# Fitting a minibinder to a DUF192 protein

This site posed a problem of mixed chemistry. On the target, a DUF192 domain-containing protein from Paracoccus, a short helix lay beside loops carrying aromatic, polar and charged groups. An 80-residue minibinder had to cover the greasy surfaces without stranding polar atoms away from water.

Target sequence: MVEVSVEIADTPETRAQGLMFRRELQRGKGMLFIYETPQPVSFWMRNTLIPLDMIFIDARGEVRHVHTMARPLDETSIPGAAPGDVAPERLMVLEVPGGDAARLGIRPGMALSHPRLPQEAALSPCD

Starting binder: MKVEKVKKLPGDNLLVRTDDGRIYHFFREVIDGKPYYDVQENDANSSAPVKAKYRVPAEEFSDGKPSVEEMEEIIRKVRQ

Predicted complex (target, then binder):
């Protein structure tokens, strides 16, 4: 079992800012981005000062794609789906310190348990 | 269209919400010693690429930073 303590970004404003200008993010901490509906997403590191791993999660809570060690200040768009993914929609994105996805063993196919997932469809429901 | 909220960020960067709920980054850049603002809409609920940014020399603003009215003017241009 892996636990990450998160700040929530679930409004247009909080998602737009994300972790911009943060000078640190402790191991085992992260930011969970939550969208209102499943959709394709892309992220960038504009004004982001620390390296991050990005964990892209669908509406069932399945980890679909992990982008490791996104570089600080890199404005290149990071898609939330690997090339050829026919189901590119994501409901949540978890950002953790760069290297933490590997350290915690977070990889595609794992299932998130979180109360903000639709519980009927969740691969790992709460309770 | 009216600016509803302005959040001041480090480095004279701004995050701006308009009254229809749309979000704009005003990113401050210095190029060859000359400051600019790169203005682009943030893609609030979609992964669709943000269209081309609109670049404005900071000197076009009377205080080197946009007032609310100047933000509204630039946002109208971004929306075109």
């Amino acid at each position: 079992m892996v636990e990450v303590s998160v700040e929530i970004a679930d409004t247009p404003e909080t998602r737009a800012q994300g972790l911009m200008f943060r000078r640190e993010l402790q191991r085992g901490k992260g930011m969970l981005f939550i969208y209102e509906t499943p959709q394709p997403v892309s992220f960038w590191m504009r004004n982001t000062l620390i390296p991050l791993d990005m964990i892209f999660i669908d509406a069932r809570g399945e980890v679909r794609h992990v982008h490791t060690m996104a570089r600080p200040l890199d404005e290149t768009s990071i898609p939330g789906a690997a090339p050829g993914d026919v189901a590119p929609e994501r409901l949540m994105v978890l950002e953790v310190p760069g290297g933490d996805a590997a350290r915690l063993g977070i990889r595609p196919g794992m299932a998130l348990s979180h109360p903000r997932l639709p519980q009927e469809a969740a691969l790992s429901p709460c309770d | 269209m009216k600016v509803e909220k302005v959040k001041k960020l480090p480095g004279d960067n701004l995050l701006v919400r308009t009254d229809d709920g749309r979000i704009y980054h005003f990113f401050r850049e210095v190029i060859d010693g000359k400051p600019y603002y790169d203005v682009q809409e943030n893609d609030a609920n979609s992964s669709a690429p943000v269209k081309a940014k609109y670049r404005v020399p900071a000197e076009e603003f009377s205080d080197g930073k946009p007032s609310v009215e100047e933000m509204e003017e630039i946002i109208r241009k971004v929306r075109q």

Every structure and binding effect described here was a computational prediction, never a measurement. Each mutant was built on the working design, the best one so far.

## Leucine in place of Ile23

With leucine in place of the binder's Ile23, predicted engagement was preserved. Both isomers rested against the target's Pro12 and Glu13 from the third strand, suggesting that either branching pattern fitted.

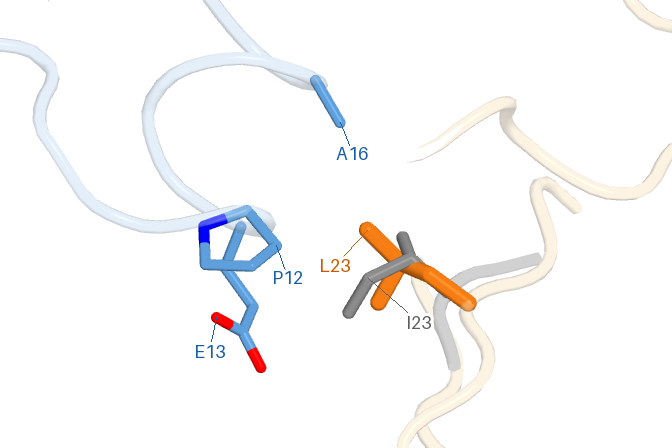
Leucine in place of Ile23 near target Pro12, Glu13 and Ala16, with the old side chain gray, the new orange and target residues blue. Here and below, any dashes link polar atoms that lie close in one sampled model; some don't hold up in repeat predictions, and the text doesn't count them.

## Phenylalanine in place of His25

Against the working design, phenylalanine in place of His25 was computed to be about neutral. Either ring on this same strand covered the target's Ala16 and Met20, so histidine's nitrogens seemed dispensable. The starting sequence remained the working design.

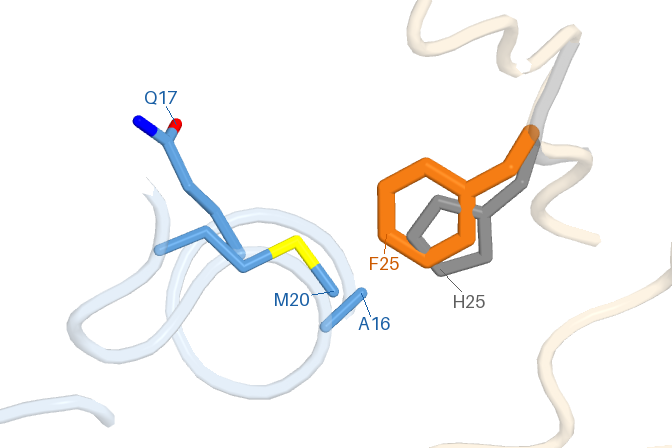
Phenylalanine in place of His25, with target Ala16, Gln17 and Met20.

## Leucine, valine and alanine in place of Lys7, Gln40 and Ser46

These mutations together weakened the predicted interaction. Leucine could not reproduce the first-strand hydrogen bond from Lys7 to the target's Gln17, a plausible but unisolated cost. Binder positions 40 and 46 made only marginal contact to begin with and gained nothing firm.

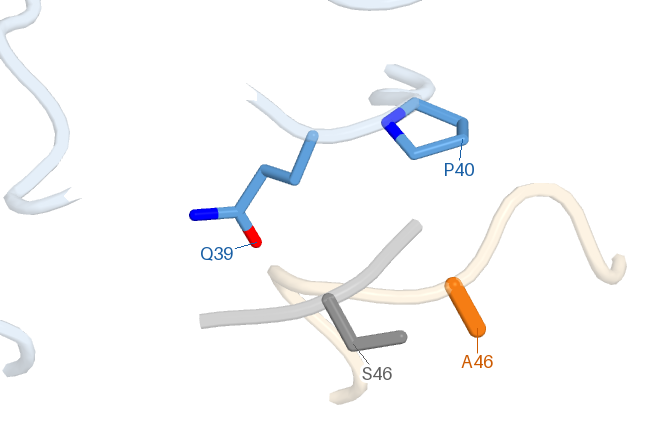
Alanine in place of Ser46, with target Gln39 and Pro40.

## Aspartate in place of Ser46

When the binder took aspartate at this loop position, expected binding held steady. Serine had only grazed the target's Gln39, whereas aspartate hydrogen-bonded to its Ser42, backbone included. Stripping water from a carboxylate may have cancelled the gain, and the mutation was not kept.

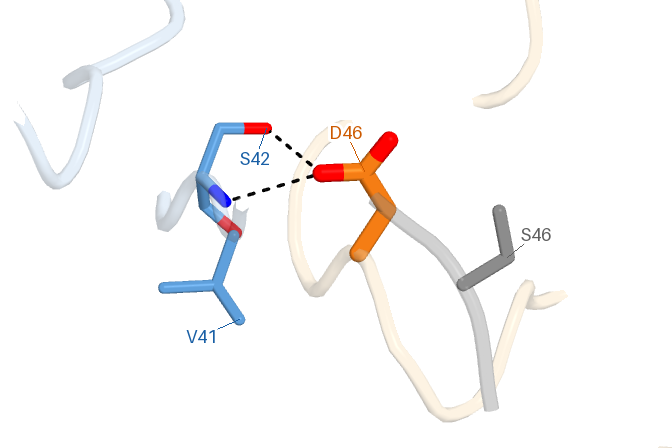
Aspartate in place of Ser46 near target Val41 and Ser42, with the old binder overlaid on the new pose.

## Proline in place of Ala48

The computed comparison favored proline in place of Ala48. Alanine had found no lasting partner, but proline lay against the target's Trp44 and Ser77. Earlier in the same loop, the binder's Ala44 gained contact with target Tyr35 and a backbone hydrogen bond with Ser42, while its Asn45 bonded to target Gln39.

Proline restricts backbone rotation, so it may have held the loop in a suitable shape while offering its ring to the tryptophan. This mutant became the working design.

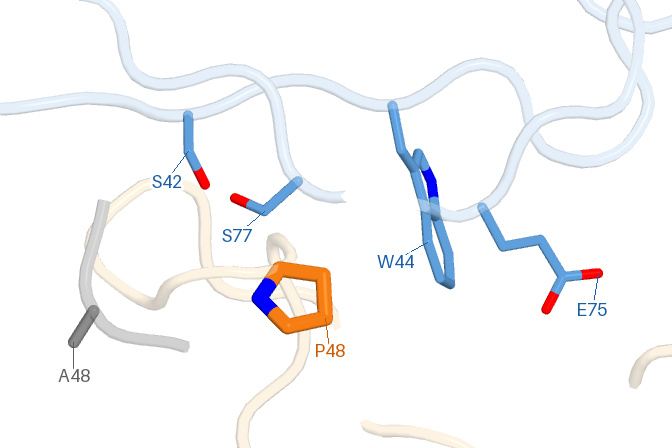
Proline in place of Ala48 near target Ser42, Trp44, Glu75 and Ser77, with the old binder overlaid on the new pose.

## Isoleucine in place of Asn45

This mutation weakened the modelled interaction. Asparagine had hydrogen-bonded to the target's Gln39 and Pro40 backbone, which a hydrocarbon side chain could only brush. The binder's Ser46 and Ser47 also lost bonds to target Ser42 and Ser77, respectively, suggesting that the loop's contacts depended on one another.

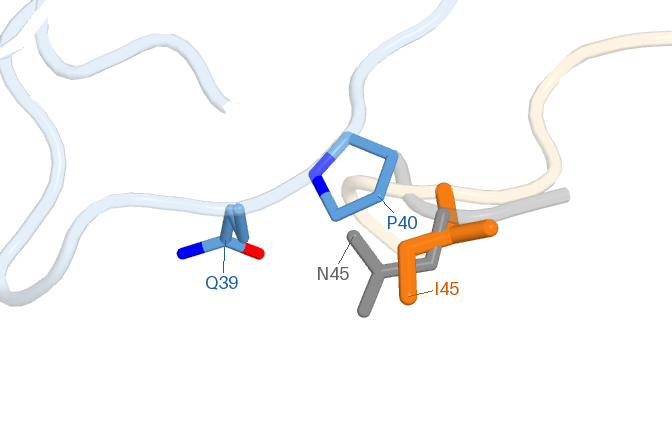
Isoleucine in place of Asn45, with target Gln39 and Pro40.

## Glutamate, leucine and glycine in place of Gly11, Ile23 and Ser47

With these mutations, predicted engagement was impaired. Glutamate skimmed the target's Phe21 and Arg23, and leucine kept isoleucine's contacts. Glycine traded serine's hydrogen bond to target Ser77 for a backbone bond to Ser42, while the binder's Ala44 lost its hold on Tyr35 and Ser42. A loosened loop was a reasonable explanation, though glycine was never tried alone.

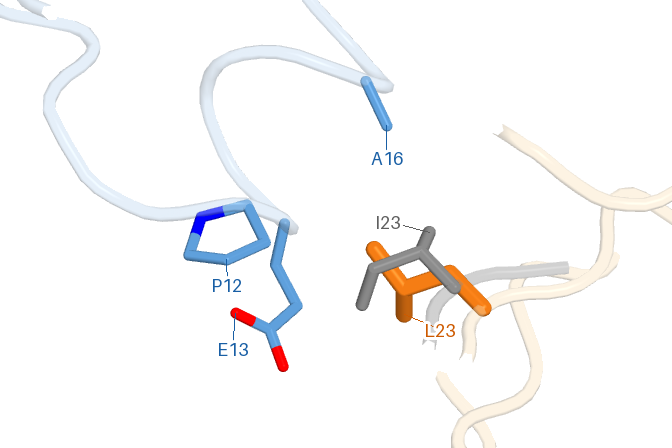
Leucine in place of Ile23, with target Pro12, Glu13 and Ala16.

## Proline, serine and arginine in place of Ala44, Pro48 and Gln80

Computed against the working design, this combination was unfavorable. Proline lacks a backbone NH, and at binder position 44 the pairing with target Ser42 gave way to a bond with Arg15. Serine at 48 bonded to target Ser42 but abandoned Trp44 and Ser77, while position 80 stayed clear of the interface. Either loop mutation could have been responsible.

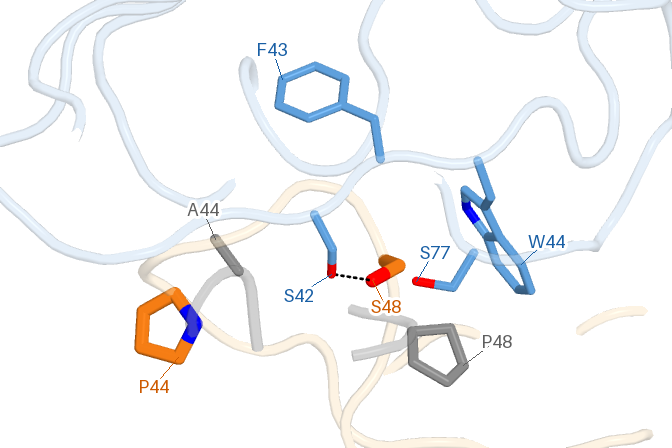
Proline and serine in place of Ala44 and Pro48 near target Ser42, Phe43, Trp44 and Ser77, with the old binder overlaid on the new pose.

## Tyrosine in place of Phe27

This mutation greatly weakened the predicted interaction. From the third strand, phenylalanine had nestled against the target's Met20, Trp44 and Arg46, but the mutant could not be placed reliably. The added hydroxyl may have lacked room or a hydrogen-bonding partner.

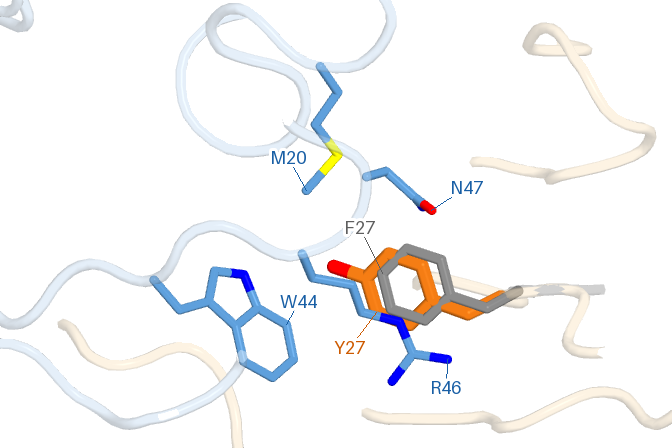
Tyrosine in place of Phe27, with target Met20, Trp44, Arg46 and Asn47.

## Glutamine, tyrosine and alanine in place of Leu15, Phe27 and Pro49

When the binder carried these mutations, expected engagement fell sharply, with no trustworthy arrangement of the complex. Leu15 had touched the target's Glu13, and Pro49 its Ser42, Phe43 and Trp44. Tyrosine alone had already caused a comparable drop, so little could be learned about the other mutations.

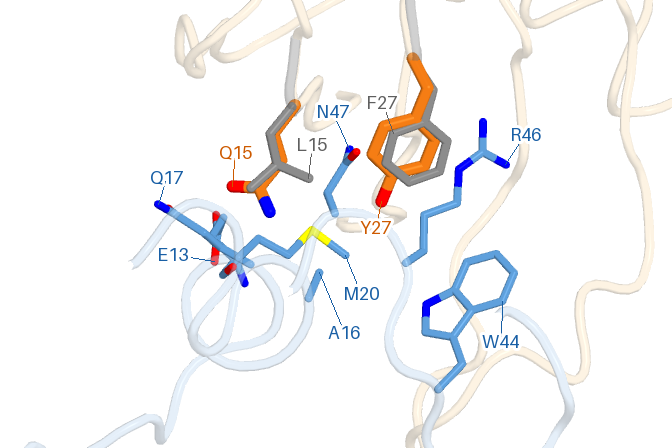
Tyrosine and glutamine in place of Phe27 and Leu15, overlaid on the earlier pose, with target Glu13, Ala16, Gln17, Met20, Trp44, Arg46 and Asn47.

## Leucine, arginine and leucine in place of Phe27, Gln40 and Ala44

The computed outcome was strongly negative, and the binder's placement was uncertain. The mutations removed an aromatic ring, put positive charge where glutamine had grazed the target's Arg46, and enlarged the alanine beside its Tyr35 and Val41. Lost packing, repulsion and crowding were all possible causes.

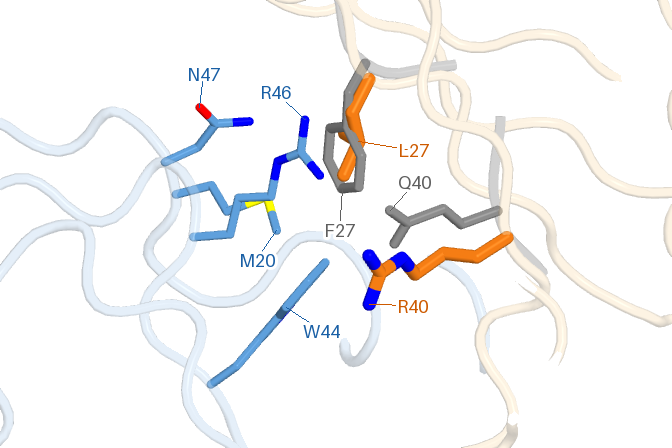
Leucine and arginine in place of Phe27 and Gln40, with target Met20, Trp44, Arg46 and Asn47.

## Arginine in place of Pro49

Arginine here weakened the modelled interaction severely. It kept none of proline's contacts with the target's Ser42, Phe43 and Trp44, and the binder's neighboring Pro48 lost Trp44 and Ser77. The loop apparently depended on proline's compact, constrained ring.

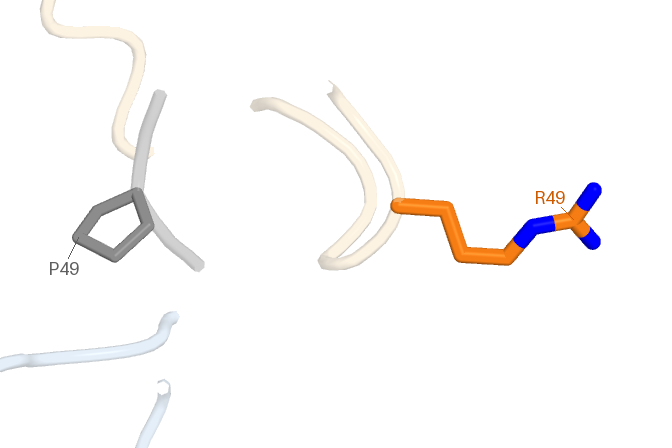
Arginine in place of Pro49, with the old binder overlaid on the new pose and no target residue close enough to draw.

## Glutamate, alanine and leucine in place of Gly11, Ser46 and Phe61

With these loop mutations, predicted engagement was enhanced, and the mutant became the working design. Glutamate only brushed the target's Phe21, alanine retained serine's backbone bond to target Ser42, and position 61 remained off the interface. The binder's Leu9 and Leu15 gained contacts with target Gln17 and Ala16, respectively, but poorer mutants had gained these too. The contacts did not explain the improvement, and no single mutation could be credited.

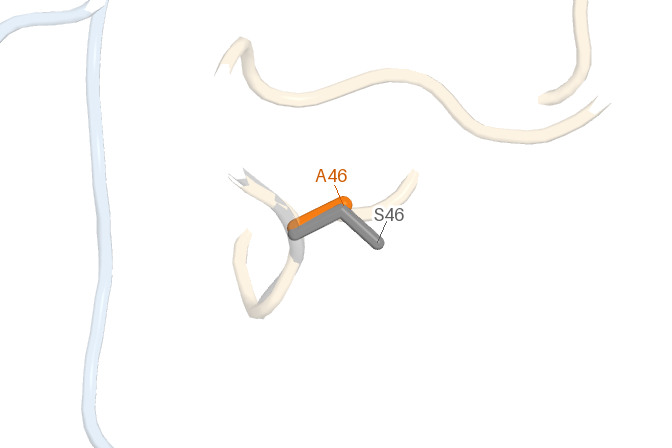
Alanine in place of Ser46, with no target residue close enough to draw.

## Glutamine, methionine and glutamate in place of Ile23, Phe27 and Pro49

Against the new working design, computed binding was far poorer, and no dependable complex emerged. Ile23 had covered the target's Pro12 and Glu13, while Phe27 and Pro49 had both met its Trp44. Replacing all three with flexible, mostly polar side chains probably undermined packing, though their individual effects could not be separated.

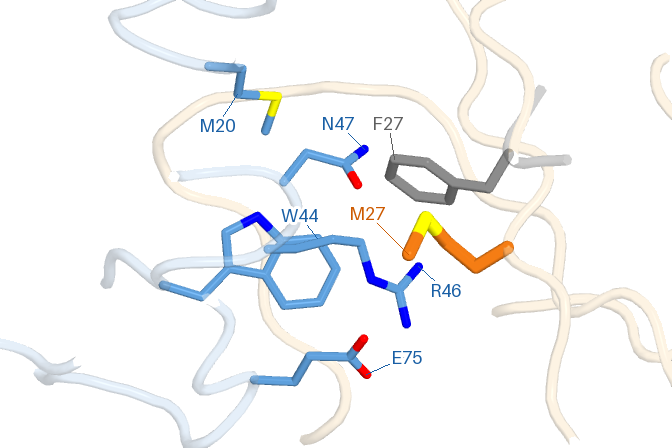
Methionine in place of Phe27, with target Met20, Trp44, Arg46, Asn47 and Glu75.

## Tyrosine in place of Pro49

This mutation greatly weakened the predicted interaction. Despite the target's aromatic Phe43 and Trp44, tyrosine found no stable contact where proline had fitted, and hydrogen bonds from the binder's Asn45, Ala46 and Ser47 were lost. As with arginine, greater bulk or a freer backbone may have displaced the loop.

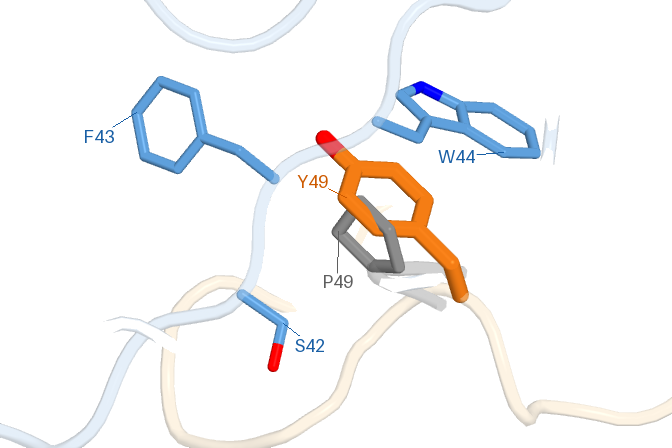
Tyrosine in place of Pro49, with target Ser42, Phe43 and Trp44.

## Leucine in place of Pro10

When the binder took leucine here, expected engagement dropped steeply and its position became uncertain. Proline had lain against the target's Phe21 from the first strand. Since leucine is also nonpolar, ring shape or backbone restraint probably mattered more than greasiness.

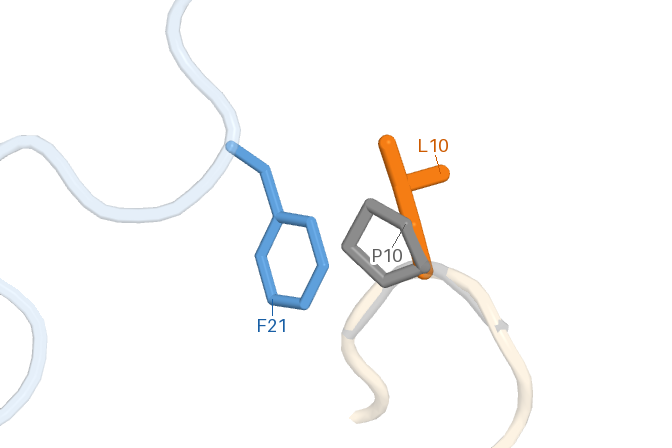
Leucine in place of Pro10, overlaid on the earlier pose, with target Phe21.

## What the predictions favored

The best design carried glutamate, alanine, proline and leucine in place of Gly11, Ser46, Ala48 and Phe61. Its interface was confidently modelled, and its predicted binding was far better than at the start.

Final binder: MKVEKVKKLPEDNLLVRTDDGRIYHFFREVIDGKPYYDVQENDANASPPVKAKYRVPAEELSDGKPSVEEMEEIIRKVRQ

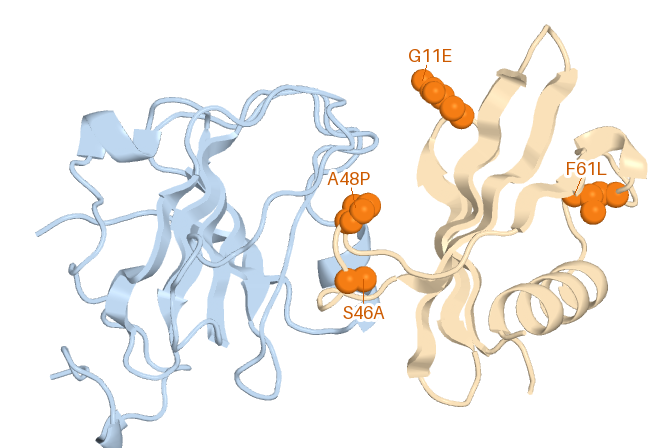
The final complex, with the target pale blue, the binder pale orange and the mutated side chains as orange spheres.

The predictions favored rings against the target's aromatic residues: the binder's Pro10 on Phe21, and its Phe27, Pro48 and Pro49 around Trp44. They also favored a loop that satisfied the target's polar groups, with binder Asn45 bonding to Gln39 and Pro40, Ser47 to Ser77, and the backbones of Ala44 and Ala46 to Ser42.

Along the target's helix, binder position 23 accepted isoleucine or leucine, and position 25 histidine or phenylalanine. The binder's Lys7 bonded to target Gln17, its Arg17 paired with Glu13, and its Glu29 and Asp38 paired with Arg46, although none was tested alone.

The mutations to avoid, by these predictions, were a hydroxyl on the binder's Phe27, a hydrophobic replacement for Asn45, and larger side chains in place of Pro10 or Pro49.